Nanobody swaps against an ABM domain-containing protein

The target was an ABM domain-containing protein: MSNIVELASFYLKKEVSLPDFFQVSDKFNSEFLSVQKGYISRKLLVNGEKWLDLVIWETMEDAQNAVKEFYNSKPALEYASFMLENEGDLLHFSVQKSY

The starting nanobody, numbered sequentially like the target, was: QVQLQESGGGLVQAGGSLRLSCAASGSYVLLYRNDWDRQAPGKQRELVATIRYDGSTNYADSVKGRFTISRDNAKNTVYLQMNSLKPEDTAVYYCNARGLFRTEDGSEYWGQGTQVTVSS

Modelled complex:
């Protein structure tokens, strides 16, 4: 019923090349996210050094299943390898109203 | 909810071997990083072994060459193979799981521990 907003914040490891990061991000999107059940859309955002994946899912179950599959996906783990561990949050919100 | 349960501890003679298991149950398990720690009586908890999502491992100097950490993602289980055990390895062994991100359930999970006693 309600769509789910997933907010995954993170920081990149030192000396990460942005072109390399965008390549693994593109691969993560095409090979993992876009084929997950209930995936709707994604925006990859940055403010200063803080990055944010904003992903829209059809249901909470779909979002939660994708989190489980993330750790079994080579392109997802390659994407994650660019991030500082345990420095960000993964949060899920149900949309209550849209304006 | 995620729960970690250690098993495989017990009493063993010096020079012997034990294999500890840490099974996750409940919901999905955060497989980004798993540790084994130990705590001997009257001592602080110390990191023994780490395995990360990419299979890379790290060991405390006191166990290097004798202990091996491994993980079976299909079974959501982490192992610690302990060979050539010494009396100074006597401790309660704890498993740990950490995710890449902090979540509503937290960022880190610990088991209850399993006792390993090595007699001379």
């Amino acid at each position: 019923m309600s769509n789910i907003v997933e907010l995954a914040s993170f920081y990149l490891k030192k000396e990460v090349s942005l072109p390399d990061f965008f390549q693994v991000s593109d691969k993560f999107n095409s090979e993992f996210l876009s084929v997950q059940k209930g995936y709707i859309s994604r925006k990859l955002l940055v403010n200063g050094e803080k990055w944010l994946d904003l992903v829209i899912w059809e249901t909470m179950e779909d979002a939660q299943n994708a989190v489980k599959e993330f750790y079994n996906s080579k392109p997802a783990l390659e994407y994650a390898s660019f991030m500082l561990e345990n420095e960000g949050d993964l949060l899920h919100f149900s949309v209550q109203k849209s304006y | 909810q995620v729960q970690l349960q250690e098993s495989g501890g017990g009493l063993v003679q010096a020079g012997g071997s034990l294999r500890l298991s840490c099974a996750a149950s409940g919901s999905y398990v955060l497989l980004y990083r798993n540790d084994w720690d130990r705590q001997a009586p009257g001592k602080q908890r110390e990191l023994v072994a780490t395995i990360r999502y990419d299979g890379s491992t790290n060991y405390a100097d006191s166990v290097k060459g004798r202990f091996t950490i491994s993980r079976d993602n299909a079974k959501n289980t982490v192992y610690l193979q302990m060979n050539s055990l010494k009396p100074e390895d006597t401790a309660v062994y704890y498993c740990n799981a950490r995710g890449l991100f902090r979540t509503e359930d937290g960022s880190e999970y610990w088991g209850q521990g399993t006792q390993v006693t090595v007699s001379s």

All structures were predicted, and each outcome came from comparing those computed complexes, with nothing measured.

In step 1, V29S/Y53V/E104P was predicted to be an affinity-enhancing change. Binder S29 brushed target Y71 and N72, where valine had made no lasting contact. In CDR2, V53 kept target L77 but gave up S81. In CDR3, P104 still lay against target L91, without glutamate's hydrogen bond to the H92 backbone. These contacts did not explain the gain. All three swaps were carried forward.

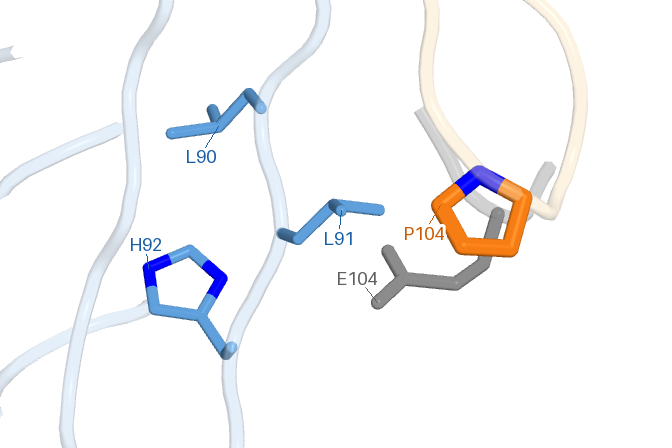
E104P near target L90, L91 and H92, with the old side chain gray, the new one orange and target residues blue. Each close-up shows one of several predicted models, with close polar atoms joined by dashes; the description keeps to bonds found in a majority of the models.

For step 2, our model suggested that S29W/R102L greatly hindered recognition of the target. The variant could not be placed reliably, so its contacts were unknown. Binder R102 had hydrogen-bonded along the target backbone and formed a salt bridge with D89, which leucine cannot make. Tryptophan may also have been too bulky beside target Y71 and N72.

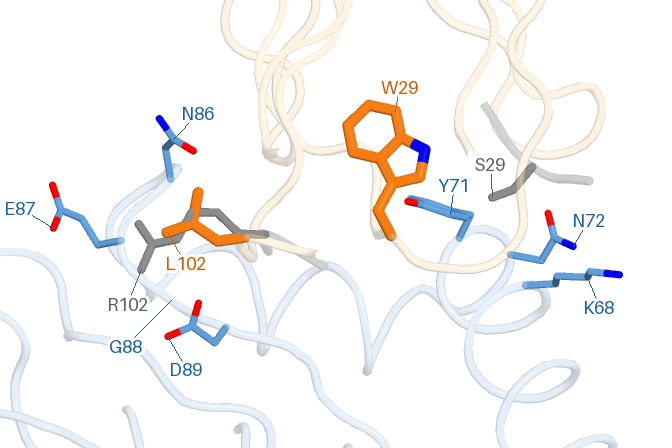
R102L and S29W with target K68, Y71, N72 and N86 to D89.

In terms of predicted binding, G99D/P104L in step 3 fell behind the best design so far. Binder D99 turned glycine's light touch on target Y71 into a hydrogen bond, and binder V53 also reached that ring. L104 rested on target L91 as proline had. The contacts did not account for the loss, though replacing a glycine and a proline might have disturbed the shape of CDR3.

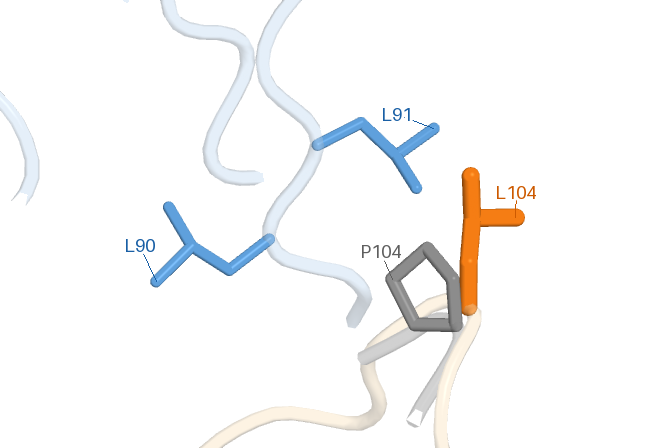
P104L beside target L90 and L91.

In step 4, G99A/L100T was computed to be a strongly affinity-reducing change. Binder L100 had packed against target A80 and E85 and made backbone hydrogen bonds with Y71 and N86. T100 only skimmed the target's E85 to G88 loop, and A99 grazed N86 instead of Y71. Binder Y32 also left target Y71 for N86. The shorter, more polar threonine probably anchored CDR3 less well, though alanine may have contributed.

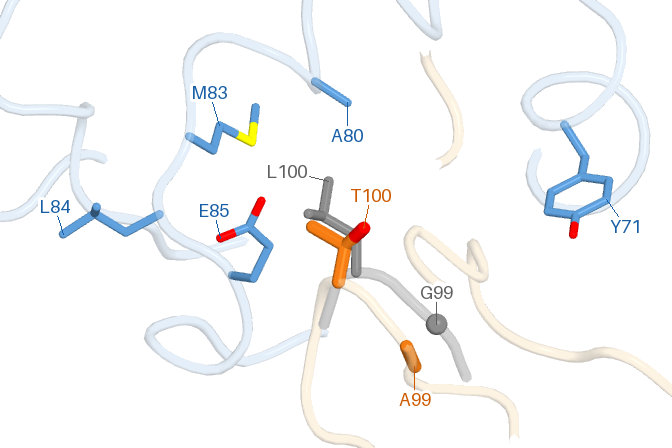
L100T and G99A with target Y71, A80, M83, L84 and E85.

Our model suggested that R102G/P104E, step 5, hindered recognition. Binder G102 preserved the backbone pairing with target G88 and L90 but lost arginine's packing, its bonds to the N86 and E87 backbone, and its salt bridge with D89. E104 scarcely reached target L91, where proline had packed. Backbone pairing apparently could not stand in for these side chains.

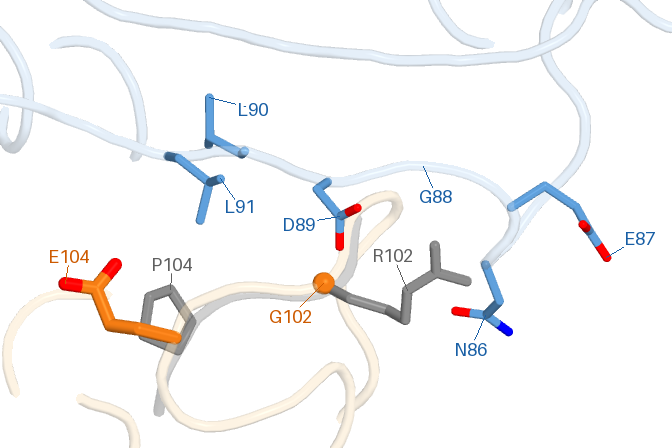
R102G and P104E along target N86 to L91.

For modelled binding, L31K/L100V in step 6 was neither a clear gain nor a loss. Binder K31 exchanged leucine's packing on target Y71 for a hydrogen bond to N72. V100 lost target E85 and N86 but kept A80 and leaned on Y71, while binder R33 gained a salt bridge with target E85. Gains and losses seemed to cancel, and the step 1 design remained the best so far.

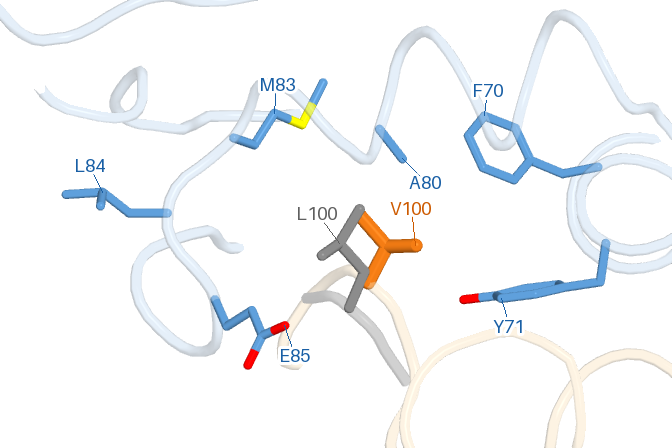
L100V among target F70, Y71, A80, M83, L84 and E85.

In step 7, L100H/R102L was predicted to reduce affinity sharply. No dependable arrangement of the complex emerged. A plausible cause was the joint loss of the binder leucine that lay against target A80 and the arginine that paired with target D89.

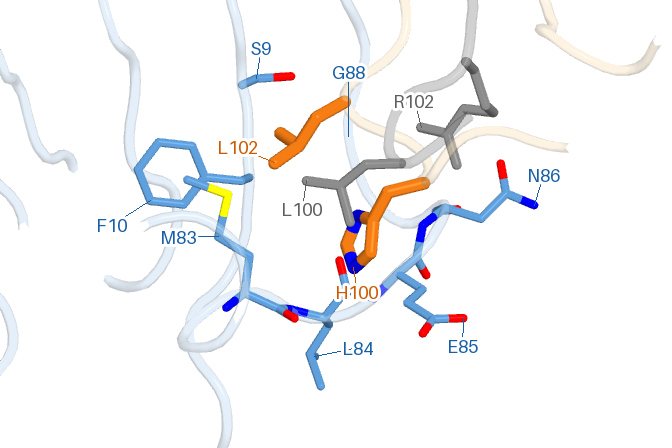
R102L and L100H laid onto the earlier design's pose, with target S9, F10, M83 to N86 and G88.

For step 8, our model suggested that Y28T/L30Q enhanced recognition. In CDR1, T28 dropped tyrosine's faint contact with target K68, while Q30 just reached target Y71, where leucine had had no stable partner. Binder R33 gained a salt bridge with target E85, and R102 traded packing on target D89 for N86. The benefit may have been indirect, although the same bridge had brought no net gain in step 6. Both swaps were kept.

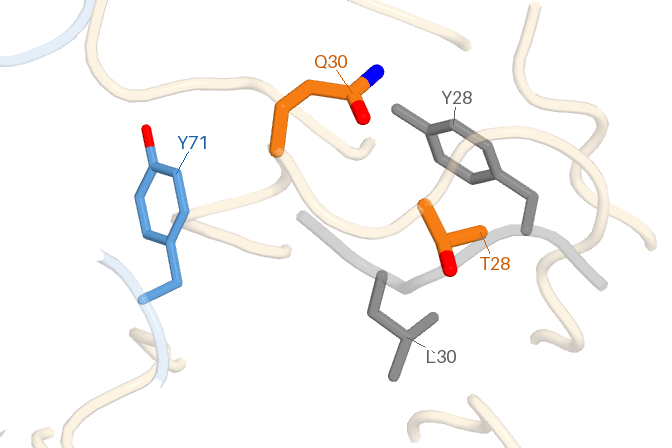
L30Q and Y28T near target Y71, with the old binder laid onto the new pose.

In terms of predicted binding, L31I/G99Y in step 9 improved on the best design so far. Binder Y99 made a backbone hydrogen bond to target N86, which glycine had only grazed. I31 lost leucine's slight contact with target Y71, and binder F101 came away from target G88. Tyrosine may have steadied CDR3 by restricting its backbone, but the two effects could not be separated. Both swaps were carried forward.

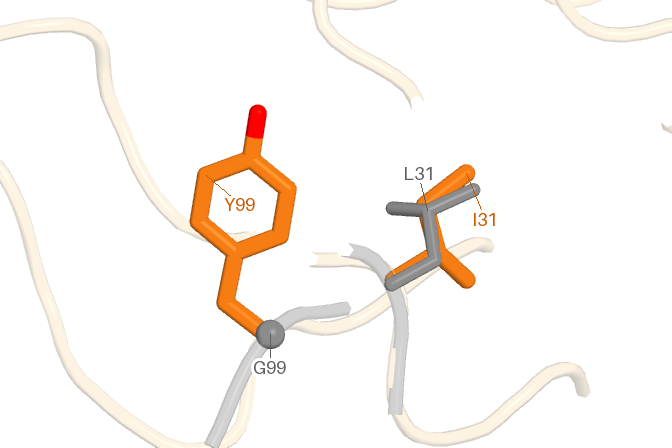
G99Y and L31I, with no target residue close enough to be drawn.

In step 10, Q30E/R102L was a strongly affinity-reducing change in the prediction. Binder E30 sat against target V67 and Y71, as Q30 did in the step 9 design. L102 still covered target N86 to G88 but lost the D89 salt bridge and hydrogen bonds to E87 and L90. Binder L100 and F101 also slipped off target A80 and F10, respectively, suggesting a wider loosening of CDR3.

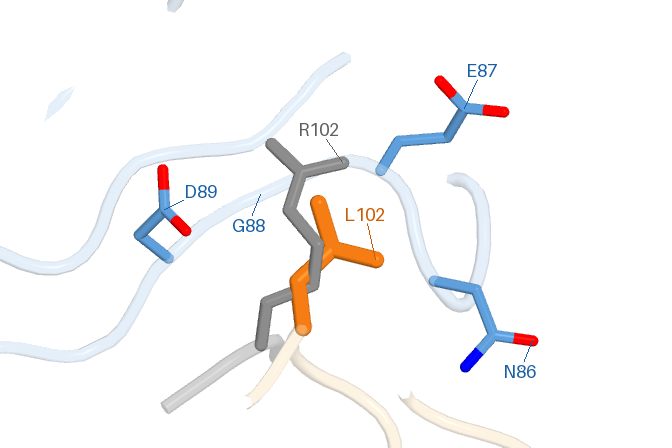
R102L beside target N86, E87, G88 and D89.

Our model suggested that Y32F/R102Y/T103I, step 11, greatly hindered recognition. Binder F32 added target A80 to its existing partners Y71 and E85, and I103, like threonine, hardly met target L90. Y102 kept the backbone pairing but lost target E87 and D89. Binder Y99 lost its bond to target N86, and L100 left target A80. A neutral ring seemed a poor substitute for arginine on this acidic stretch.

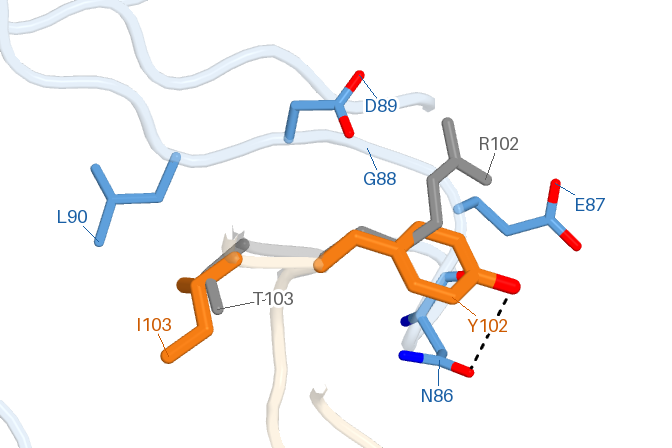
R102Y and T103I along target N86 to L90.

In computed binding, S29A/R102L in step 12 was a setback from the best design so far. Binder A29 met target K68 just as serine had, whereas L102 lost target E87 and the D89 salt bridge. Binder L100 and F101 again parted from target A80 and F10. With position 29 keeping its contact, losing arginine was the likelier cause.

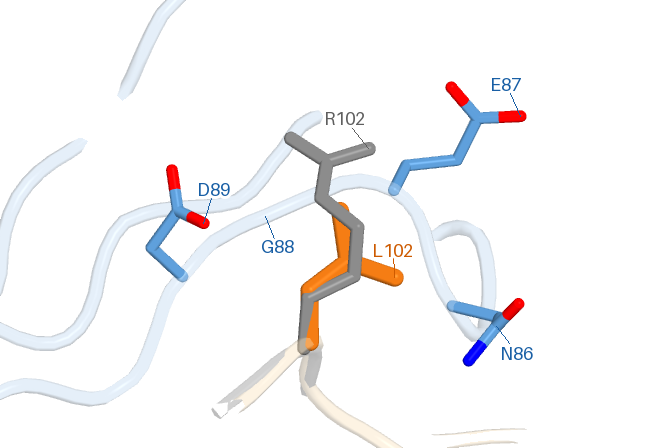
R102L with target N86 to D89.

In step 13, S29I/Y99F was expected to lower affinity. Binder I29 lost serine's contact with target K68, and neighboring Q30 left target V67. F99 still bonded to target N86 through its backbone, but binder F101 lost target F10 and M83. Either the branched isoleucine or the missing tyrosine hydroxyl could have shifted the loops.

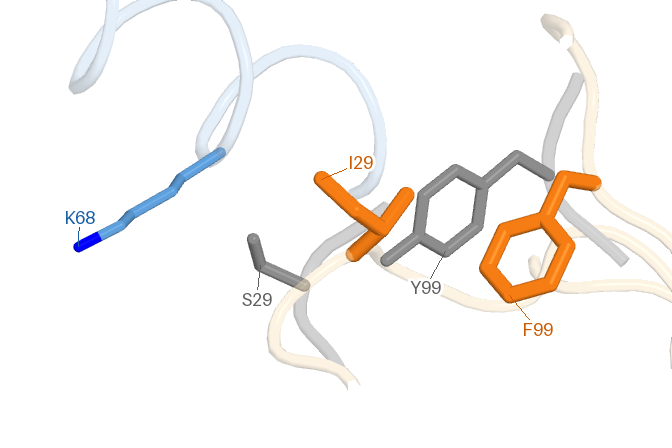
Y99F and S29I with target K68.

For step 14, our model suggested that Y32F/F101R hindered recognition. Binder F32 kept tyrosine's packing on target Y71 and E85. R101 gained a hydrogen bond to the target S9 backbone but gave up F10 and M83, and binder L100 left target A80. A charged group probably suited this largely nonpolar patch less well than the phenyl ring had.

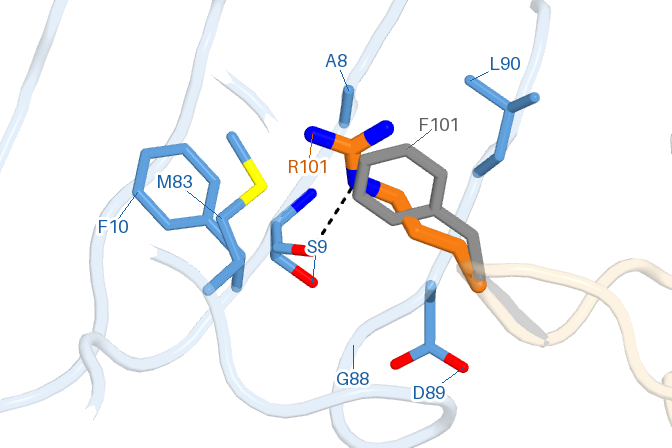
F101R among target A8, S9, F10, M83 and G88 to L90.

In terms of predicted binding, Q30G/R98K/D105E in step 15 fell far behind the best design so far. Binder G30 retained only a trace of glutamine's contact with target Y71 and none with V67. K98 newly reached target N86, while position 105 stayed clear of the target. Binder S29, L100 and F101 lost target K68, A80 and F10, respectively. Removing glutamine may have loosened CDR1 from the target helix, though R98K could also have altered CDR3.

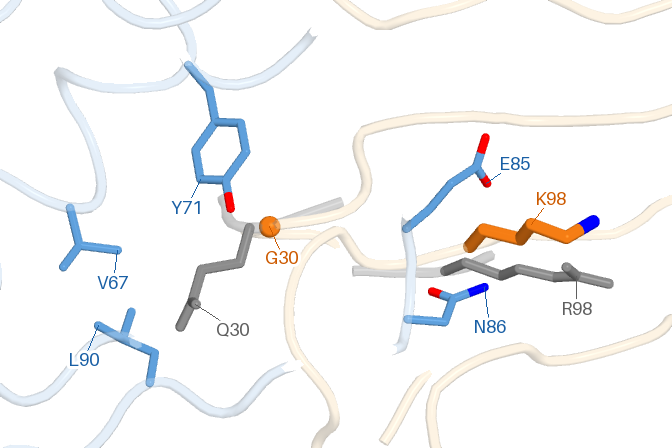
Q30G and R98K with target V67, Y71, E85, N86 and L90.

In step 16, Y99N/D105E was predicted to be roughly affinity-neutral. Binder N99 only brushed target N86, without tyrosine's backbone hydrogen bond, and E105, like aspartate, found no lasting partner. Binder Y32 gained target A80 as S29 lost target K68. Neither the ring nor the bond at position 99 therefore seemed essential. The swaps were not kept.

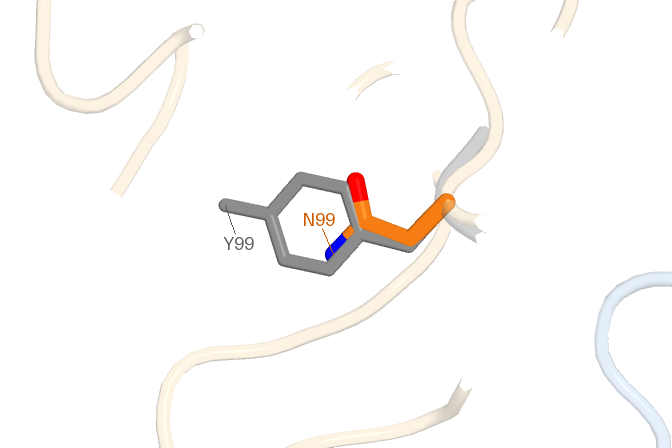
Y99N, with no target residue close enough to be drawn.

The best design overall came from step 9 and carried Y28T/V29S/L30Q/L31I/Y53V/G99Y/E104P. It was predicted to bind far better than the start, with moderate confidence in its interface. Its sequence was: QVQLQESGGGLVQAGGSLRLSCAASGSTSQIYRNDWDRQAPGKQRELVATIRVDGSTNYADSVKGRFTISRDNAKNTVYLQMNSLKPEDTAVYYCNARYLFRTPDGSEYWGQGTQVTVSS

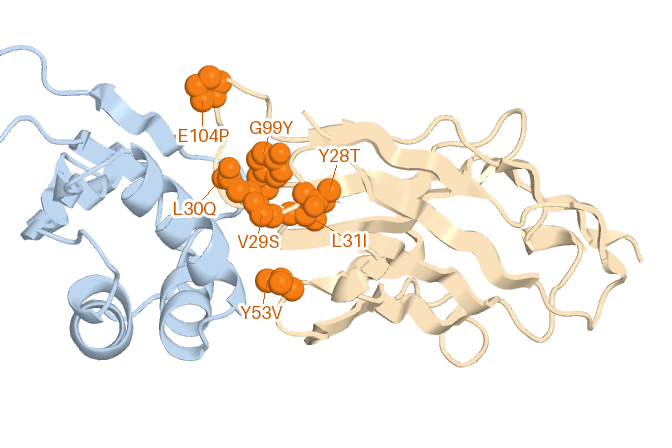
The whole final complex, with the target pale blue, the binder pale orange and side chains that differ from the start as orange spheres.

The predictions favored a binder whose CDR3 paired with the target backbone at N86, G88 and L90, with positions 100 to 102 carrying the interface. They preferred an aliphatic residue at 100 against target A80, phenylalanine at 101 against target A8, F10, M83 and L90, and arginine at 102 for the salt bridge with target D89. Around that core, they favored a small residue at binder 29 beside target K68, glutamine at 30 on target V67 and Y71, and proline at 104 on target L91, with binder Y32, R33 and R52 gathered around target E85.

Because swaps always came in groups, these preferences were inferences. The predictions argued against bulk at binder 29, glycine at 30, a polar residue at 100 and a positive charge at 101. Most consistently, they disfavored replacing binder R102, since every variant without it fared worse.